# Mutating an antibody Fv against a PepSY-like domain-containing protein from Niabella

Target sequence: MKTITIIFMFLFAGNNIHAQEVQPKNVPSIIINALQLKFPKAGDVVWELEKGLYKAEFEIGRLEYEVWLDYSGKVKRWKQDFDKEQLPDAVKLSIRKSFDGFVPSSVERLQEGRSVFYKMRLTKSKEKHKVLFTENGKLLSDQVL

Starting Fv, numbered sequentially along each chain: VH: QVQLVQSGAEVKKPGSSVKVSCKASGYIFTNSYSHWVRQAPGQGLEWMGWIRPGDGVTQYNEKFKGRVTITADKSTSTAYMELSSLRSEDTAVYYCARFIIKKSYWGQGTTVTVSS VL: DIQMTQSPSSLSASVGDRVTITCKASQNISTKLAWYQQKPGKAPKSLISSANKLQSGVPSRFSGSGSGTDFTLTISSLQPEDFATYFCQQKYGNLRTFGQGTKVEIK

The two are predicted to dock like this:
Amino acid sequence: MKTITIIFMFLFAGNNIHAQEVQPKNVPSIIINALQLKFPKAGDVVWELEKGLYKAEFEIGRLEYEVWLDYSGKVKRWKQDFDKEQLPDAVKLSIRKSFDGFVPSSVERLQEGRSVFYKMRLTKSKEKHKVLFTENGKLLSDQVL
Amino acid sequence: QVQLVQSGAEVKKPGSSVKVSCKASGYIFTNSYSHWVRQAPGQGLEWMGWIRPGDGVTQYNEKFKGRVTITADKSTSTAYMELSSLRSEDTAVYYCARFIIKKSYWGQGTTVTVSS
Amino acid sequence: DIQMTQSPSSLSASVGDRVTITCKASQNISTKLAWYQQKPGKAPKSLISSANKLQSGVPSRFSGSGSGTDFTLTISSLQPEDFATYFCQQKYGNLRTFGQGTKVEIK
């Protein structure tokens, strides 16, 4: 399997126990400034160093955000809490087609470059899945829980 | 190091007011929220409200609306909680707190005793 | 206002027991729930954020689950240091209401 496995692992891997918290005073100013430029309402940011990237975690209102920046301050990827009602029609259709009767929860929108993905839990009775869709509704990953 | 240092214990008569202070250090006070939580003896935690010191916006638990006033002094990085028309059931330990994603920071608590 | 109801209010257990505490929200709060441990005379300590995310330094015997309105804290094998009071807290938006607490006592 020589295809885009690294990208899927990277997008699907949420909790990394190897991440190390970094005090804000130890985060280079170029990285702090880059975050503030993209997310000017971000505050109370928790910083971690995760596999050579700076990870910012914060809330704006009721939405949680995670943002990964490299040493130059470039945003490599980010994710946010997302309203299931605002899912693209293609994703909603794919859920109805392949997961009829399942209810979405814990929906997140992920962005890496120009690519957008939707990660969520799908539940029907005692059946539970963790899934990843492209914005066009293609199912990239399906983990039975 | 994040620190929240509160004013000392108070003994108050019913019908009076109390004002508890919370001096913050180790973070940018104006970029955060200051919360107030109380705990009556043998009881659970009760969230009272918050202030955003940067712009002074507040929100209160409806139970205390009309009796609680939360303020902040940006120049001293100090939040205040004032509770008026005190009753015996207001006897509690009062905490200031900072709640952020994945973390909480708490003051040491201020015991307020309301007795005749 | 969002009401948080914990169950049970107290329980007695022995070292090694599996303990389960539930918390119910009066409305959908997604996964915006935290669990705290409090020992007498001390401020609460964070255990779990976002319903199921274990805080750094918290033993793996603690776990959380749930979304929407129904949430569970589980201690898989109770240890002597785990006898304490546990609180859930909703974090939906900027409001931070607590459950009434569950006291875990030695049987």
């Amino acid at each position: 399997m020589k295809t885009i496995t690294i990208i899927f692992m990277f997008l699907f891997a949420g909790n990394n126990i190897h991440a190390q918290e970094v005090q804000p005073k130890n985060v280079p100013s170029i990285i702090i400034n880059a975050l503030q430029l993209k997310f000017p309402k971000a505050g109370d940011v928790v910083w971690e160093l995760e596999k050579g990237l700076y990870k910012a975690e914060f809330e704006i209102g009721r939405l949680e955000y995670e943002v990964w920046l490299d040493y130059s301050g470039k945003v490599k990827r980010w994710k946010q809490d997302f309203d299931k009602e605002q899912l693209p029609d293609a994703v909603k259709l794919s859920i109805r087609k392949s997961f009829d009767g399942f209810v979405p929860s814990s929906v997140e929108r992920l962005q890496e470059g120009r690519s957008v993905f939707y990660k969520m839990r799908l539940t029907k009775s005692k059946e539970k899945h963790k899934v990843l869709f492209t914005e066009n509704g293609k199912l990239l990953s399906d983990q039975v829980l | 190091q994040v620190q929240l240092v509160q004013s000392g214990a108070e003994v108050k008569k019913p019908g009076s007011s109390v004002k508890v202070s919370c001096k913050a250090s180790g973070y940018i006070f104006t970029n955060s929220y200051s919360h107030w939580v109380r705990q009556a003896p043998g009881q659970g935690l009760e969230w009272m409200g918050w202030i955003r010191p940067g712009d002074g916006v507040t929100q209160y638990n409806e139970k205390f609306k009309g009796r609680v006033t939360i303020t902040a002094d940006k120049s001293t990085s100090t939040a205040y909680m004032e509770l008026s028309s005190l009753r015996s059931e207001d006897t509690a330990v009062y905490y200031c707190a900072r709640f952020i994603i994945k973390k909480s920071y708490w003051g040491q608590g201020t015991t307020v005793t309301v007795s005749s | 206002d969002i009401q948080m109801t914990q169950s049970p209010s107290s329980l007695s257990a022995s070292v090694g027991d599996r303990v389960t505490i539930t918390c119910k929200a009066s409305q959908n709060i997604s996964t915006k729930l935290a669990w705290y441990q409090q020992k007498p005379g001390k401020a609460p300590k964070s255990l779990i954020s976002s319903a199921n995310k274990l805080q750094s330094g918290v033993p793996s015997r603690f776990s959380g689950s749930g979304s929407g309105t129904d949430f569970t804290l589980t201690i898989s094998s109770l240890q002597p240091e785990d006898f304490a009071t546990y609180f859930c807290q909703q974090k939906y938006g900027n409001l931070r209401t607590f459950g009434q607490g569950t006291k875990v006592e030695i049987k």

All structures and effects described here came from computational prediction, and no binding was measured.

## Step 1: Heavy-chain I100M + light-chain G93Q

Heavy-chain I100, in CDR-H3, rested against target D44 and V46, while light-chain G93, in CDR-L3, only grazed target R62. Changing them to methionine and glutamine was predicted to weaken binding greatly. No reliable binding mode emerged. A longer, more flexible side chain may have fitted poorly, or CDR-L3 may have needed glycine's backbone freedom. The starting design remained the incumbent.

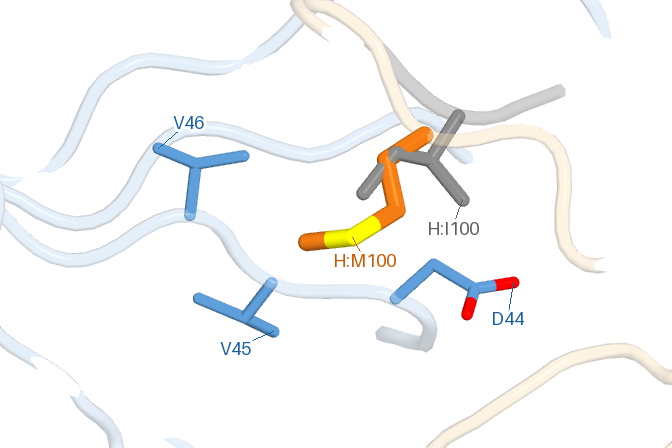
Heavy-chain I100M beside target D44, V45 and V46, with the old side chain gray, the new one orange and target residues blue. Dashes in these pictures mark polar contacts in a single prediction; a bond that most other predictions lack is treated as absent in the text.

## Step 2: Heavy-chain S32G + light-chain N52L

Heavy-chain S32, in CDR-H1, hydrogen-bonded to target D44; light-chain N52, in CDR-L2, had no consistent contact. The calculation strongly disfavored glycine and leucine here, leaving the Fv's placement uncertain. Losing the serine hydroxyl was a plausible cause, though the leucine could have contributed. Neither mutation was kept.

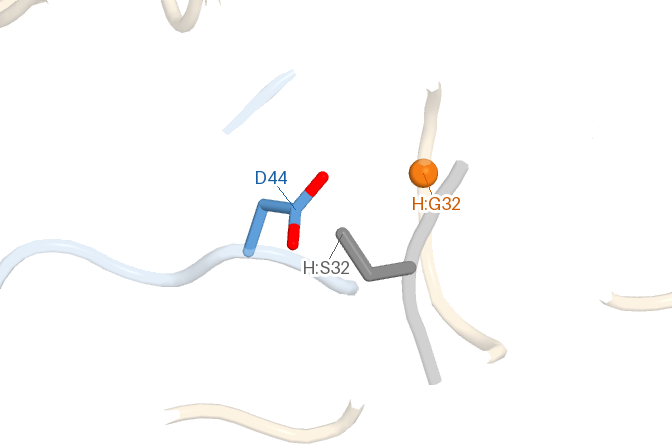
Heavy-chain S32G near target D44.

## Step 3: Heavy-chain N31L + I100T

Heavy-chain N31, in CDR-H1, lightly brushed target G43 and D44, and heavy-chain I100 lay against target D44 and V46. Substituting leucine and threonine was predicted to improve binding, and the pair became the incumbent.

L31 packed against Q36 in a target helix and formed a backbone-to-backbone hydrogen bond with target D44, which the smaller, more polar T100 still touched. Heavy-chain S32 lost its bond to D44, but heavy-chain Y33 gained hydrogen bonds to D44 and the target K41 backbone, and heavy-chain I28 reached target P24. Closer seating of CDR-H1 probably helped, although neither mutation could be credited alone.

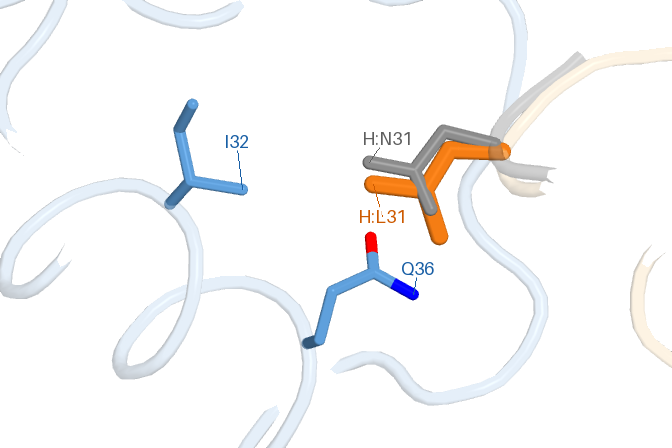
Heavy-chain N31L near target I32 and Q36, with the old binder laid onto the new pose.

## Step 4: Heavy-chain L31N + T100V

This step restored asparagine in place of heavy-chain L31, which contacted target Q36 and the D44 backbone, and put valine in place of heavy-chain T100, which touched target D44. It was expected to hurt badly, so the incumbent stood.

N31 kept the backbone bond but lost the Q36 packing, and V100 leaned on target V46 instead of D44. The Fv shifted, heavy-chain Y33 lost its hydrogen bonds, and heavy-chain K102, despite a new salt bridge to target E66, approached the like-charged target K55. Valine resembles threonine in shape, so the loss of the hydroxyl, the leucine or both probably unsettled the pose.

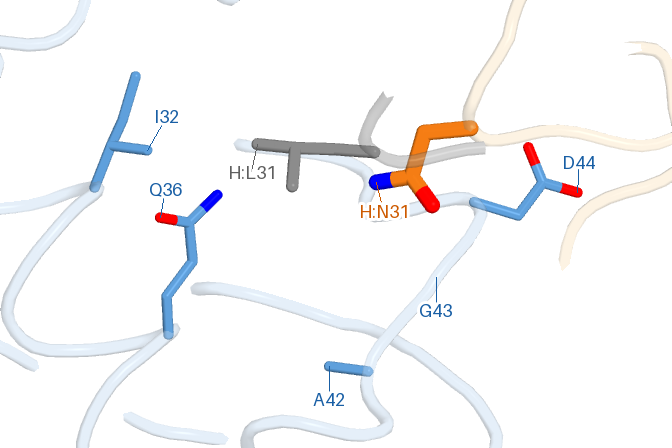
Heavy-chain L31N with target I32, Q36, A42, G43 and D44.

## Step 5: Heavy-chain Y33F

In CDR-H1, heavy-chain Y33 packed against target G43, hydrogen-bonded to the target K41 backbone, and bonded to target D44 through its own backbone. Phenylalanine was predicted to impair binding severely and was discarded.

The ring still lay against G43, now also touching D44, and the backbone bond survived. The K41 bond did not. Since only a hydroxyl had been removed, that group appeared to be an important anchor on the target loop.

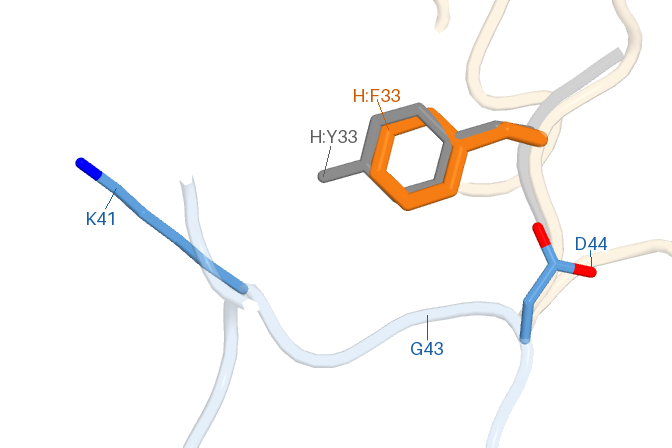
Heavy-chain Y33F beside target K41, G43 and D44.

## Step 6: Heavy-chain R98L

Heavy-chain R98, at the base of CDR-H3, formed a salt bridge with target D44. A leucine there was predicted to diminish binding, and arginine stayed.

L98 hardly reached D44, and heavy-chain Y33 lost its bond to the target K41 backbone. Heavy-chain I28 moved from target P24 to I32. The aspartate probably needed a long, positive partner, a role that a shorter hydrocarbon could not fill.

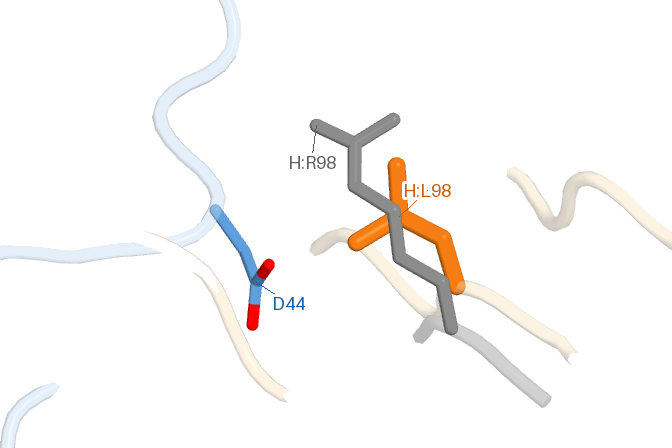
Heavy-chain R98L near target D44.

## Step 7: Light-chain Y92R + N94D

In CDR-L3, light-chain Y92 lay against target R62, and light-chain N94 skimmed target G61. The calculation heavily disfavored arginine and aspartate at these positions, and the incumbent was unchanged.

The complex had no dependable predicted arrangement. Replacing an aromatic ring with a positive charge next to R62 could have caused repulsion, but the aspartate's share was unknown.

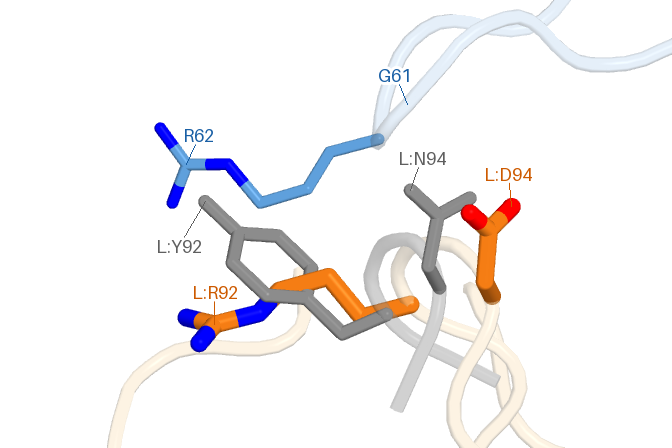
Light-chain Y92R + N94D near target G61 and R62.

## Step 8: Heavy-chain L31T + light-chain S50D

Heavy-chain L31 contacted target Q36 and the D44 backbone, while light-chain S50, in CDR-L2, sat at the fringe of target E64. Threonine and aspartate were predicted to weaken binding sharply, and both were dropped.

T31 retained the backbone bond but no longer packed against Q36. D50 brought a negative charge close to E64, and heavy-chain Y33 lost its bond to target K41. Poorer packing and repulsion were both credible causes.

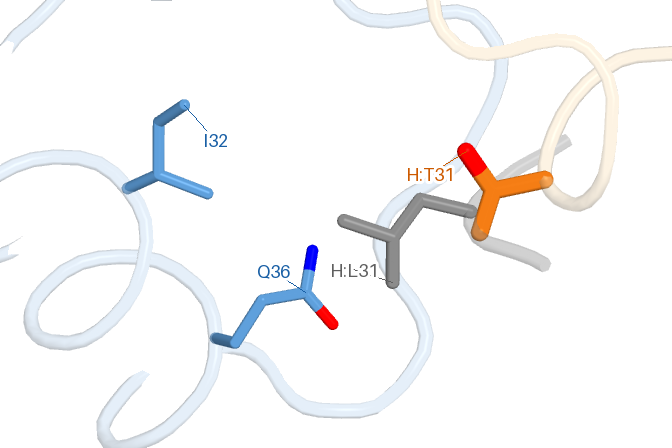
Heavy-chain L31T near target I32 and Q36.

## Step 9: Heavy-chain T100I + K102W

Heavy-chain T100 touched target D44. Heavy-chain K102, also in CDR-H3, packed against target V46 and formed salt bridges with target E48 and E57. Isoleucine and tryptophan were expected to hurt considerably and were not adopted.

The Fv found no convincing position. Isoleucine had been compatible with the starting pose, so suspicion fell mainly on tryptophan, a bulky, neutral group facing acidic strands, though it was not tested alone.

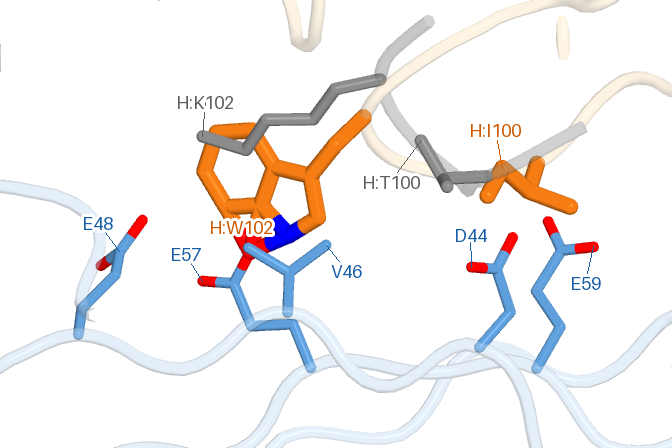
Heavy-chain T100I + K102W with target D44, V46, E48, E57 and E59.

## Step 10: Light-chain T31N

Light-chain T31, in CDR-L1, made no lasting contact with the target. Asparagine was predicted to strengthen binding and joined the incumbent.

N31 made no lasting contact either, but its surroundings changed. Light-chain S50 gained a hydrogen bond and light-chain K53 a salt bridge, both to target E64. Light-chain K32 moved its packing from E64 to target R62, while light-chain R96 lost a salt bridge to target E59. The benefit was presumably indirect, perhaps through loop positioning.

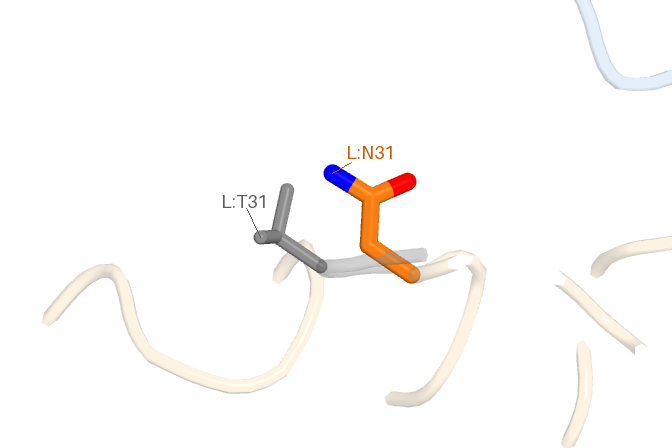
Light-chain T31N, with no target residue close enough to be drawn.

## Step 11: Heavy-chain Y33F + R52F

Heavy-chain Y33 engaged target K41, G43 and D44, and heavy-chain R52, in CDR-H2, had only a glancing contact with K41. Phenylalanine at both sites was predicted to diminish binding substantially, so the incumbent held.

F33 kept only its backbone bond to D44, and F52 merely brushed target A42 and G43. The light-chain K53 salt bridge to target E64 also disappeared. Given step 5, the missing tyrosine hydroxyl was the likelier cause.

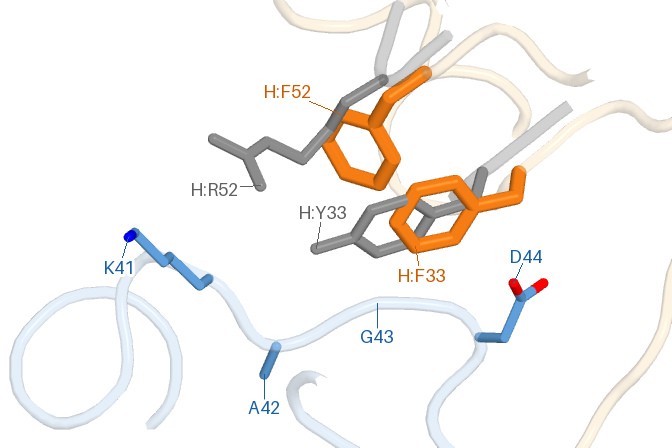
Heavy-chain Y33F + R52F beside target K41, A42, G43 and D44.

## Step 12: Heavy-chain R52F + light-chain K91R

Here phenylalanine replaced heavy-chain R52, at the edge of target K41, and arginine replaced light-chain K91, a CDR-L3 residue salt-bridged to target E59. The combination was disfavored by the calculation and set aside.

F52 again only skimmed target A42 and G43, while R91 made no stable contact. Heavy-chain Y33 lost its hold on target K41 and G43. Arginine kept the charge, but its broader tip may not have suited the geometry at E59; either mutation could have been responsible.

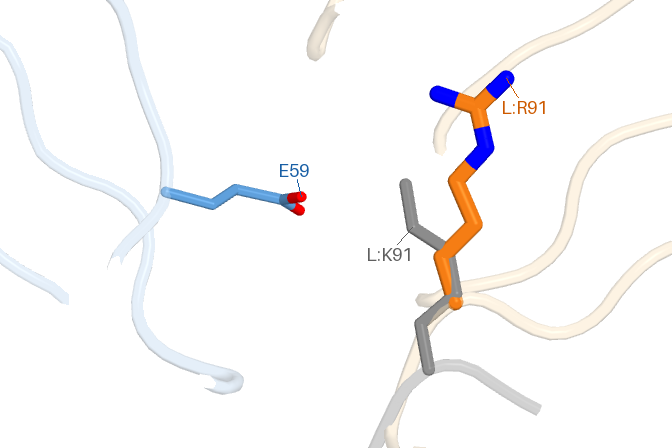
Light-chain K91R near target E59.

## Step 13: Heavy-chain R52F + G54K

Heavy-chain R52 made marginal contact with target K41, and its CDR-H2 neighbor G54 had no regular partner. Introducing phenylalanine and lysine was predicted to boost binding, making this the new incumbent.

F52 now packed against target K41 and G43, and K54 hydrogen-bonded to target Q36 and the P40 backbone. Heavy-chain D55 gained a salt bridge to K41, and heavy-chain S32 bonded to target D44 again. Since F52 had made little contact in steps 11 and 12, lysine may have drawn the loop close enough for the ring to settle.

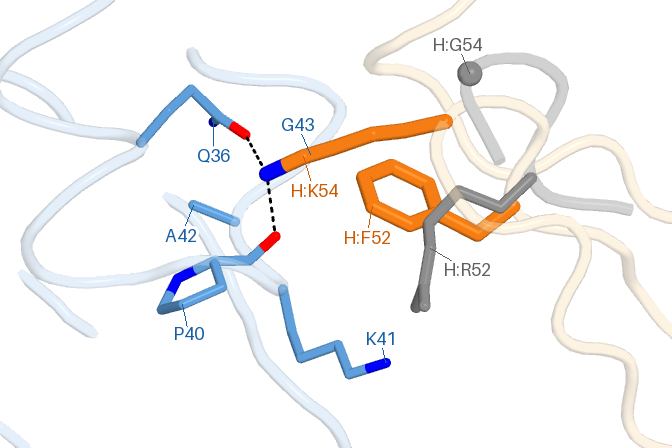
Heavy-chain R52F + G54K with target Q36, P40, K41, A42 and G43.

## Step 14: Heavy-chain L31M

Heavy-chain L31 still packed against target Q36 and bonded to the D44 backbone. Methionine was predicted to impair binding, and leucine was retained. M31 made the same contacts, so they did not explain the difference. Leucine's branched, less flexible side chain may simply have fitted better.

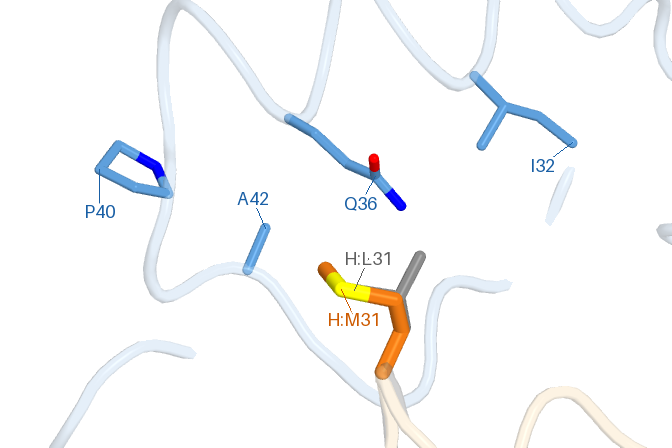
Heavy-chain L31M among target I32, Q36, P40 and A42.

## Step 15: Heavy-chain F52G

Heavy-chain F52 rested on target K41 and G43. Reducing it to glycine was predicted to weaken binding drastically, and the ring was kept.

G52 made no sustained contact and the Fv shifted. Heavy-chain L31 left target Q36, heavy-chain Y33 left K41 and G43, and heavy-chain K102 neared the positive target K55. The ring seemed to support the surrounding interface, although glycine's flexibility may also have loosened CDR-H2.

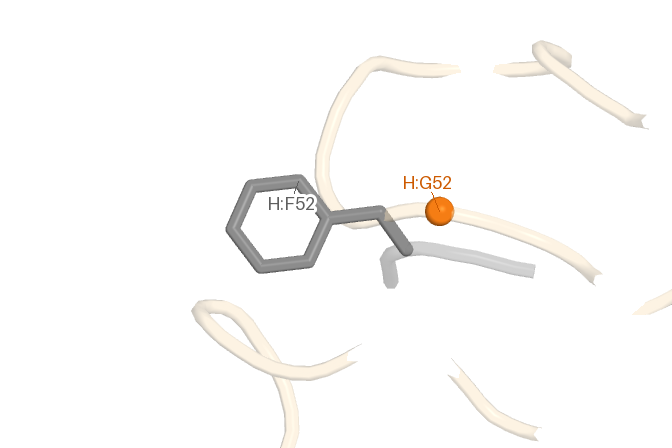
Heavy-chain F52G, with the old binder laid onto the new pose and no target residue close enough to be drawn.

## Step 16: Heavy-chain F52W + light-chain K32Q

Heavy-chain F52 contacted target K41 and G43. Light-chain K32, in CDR-L1, formed salt bridges with target E64 and D81 and hydrogen-bonded to the target R62 backbone. Tryptophan and glutamine were expected to hurt, and neither was carried forward.

W52 packed against G43 alone, while heavy-chain Y33 and K54 lost their bonds to the backbone of target K41 and P40, respectively. Q32 still engaged R62 but could not form salt bridges. An oversized ring, the lost charge or both could have accounted for the result.

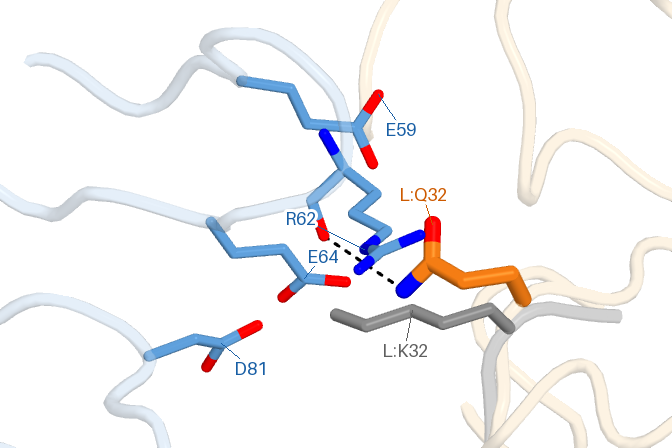
Light-chain K32Q with target E59, R62, E64 and D81.

## What the predictions favor

The best design came from step 13 and carried heavy-chain N31L + R52F + G54K + I100T and light-chain T31N. It had a confidently modelled interface and was predicted to bind far better than the start.

Final Fv: VH: QVQLVQSGAEVKKPGSSVKVSCKASGYIFTLSYSHWVRQAPGQGLEWMGWIFPKDGVTQYNEKFKGRVTITADKSTSTAYMELSSLRSEDTAVYYCARFTIKKSYWGQGTTVTVSS VL: DIQMTQSPSSLSASVGDRVTITCKASQNISNKLAWYQQKPGKAPKSLISSANKLQSGVPSRFSGSGSGTDFTLTISSLQPEDFATYFCQQKYGNLRTFGQGTKVEIK

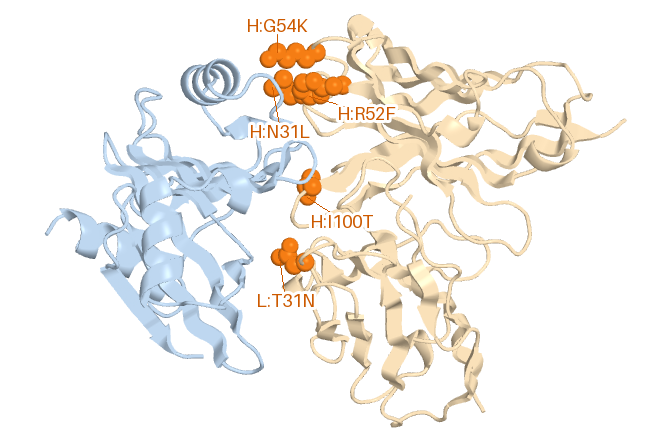
The whole final complex, with the target pale blue, the binder pale orange and side chains that differ from the start as orange spheres.

Around target Q36 and the P40–D44 loop, the predictions favored close packing combined with hydrogen bonds. Single mutations supported heavy-chain leucine at 31, tyrosine with its hydroxyl at 33, an aromatic ring over glycine at 52, and arginine at 98 opposite D44. Heavy-chain K54 and T100 also belonged to the favored design, but entered only as parts of pairs.

Along the target's acidic strands, the predictions favored lysines: heavy-chain K102 at E48, light-chain K91 at E59, and light-chain K32 and K53 at E64, with K32 also reaching D81. Heavy-chain I101 supplied packing against target V46, light-chain Y92 covered target R62, and light-chain N31 appeared to help indirectly.

The calculation disfavored designs that removed these charges or the Y33 hydroxyl, or that put like charges beside target E64 or R62, though several such changes were tested only in pairs. Even conservative swaps at established contacts tended to lower predicted binding.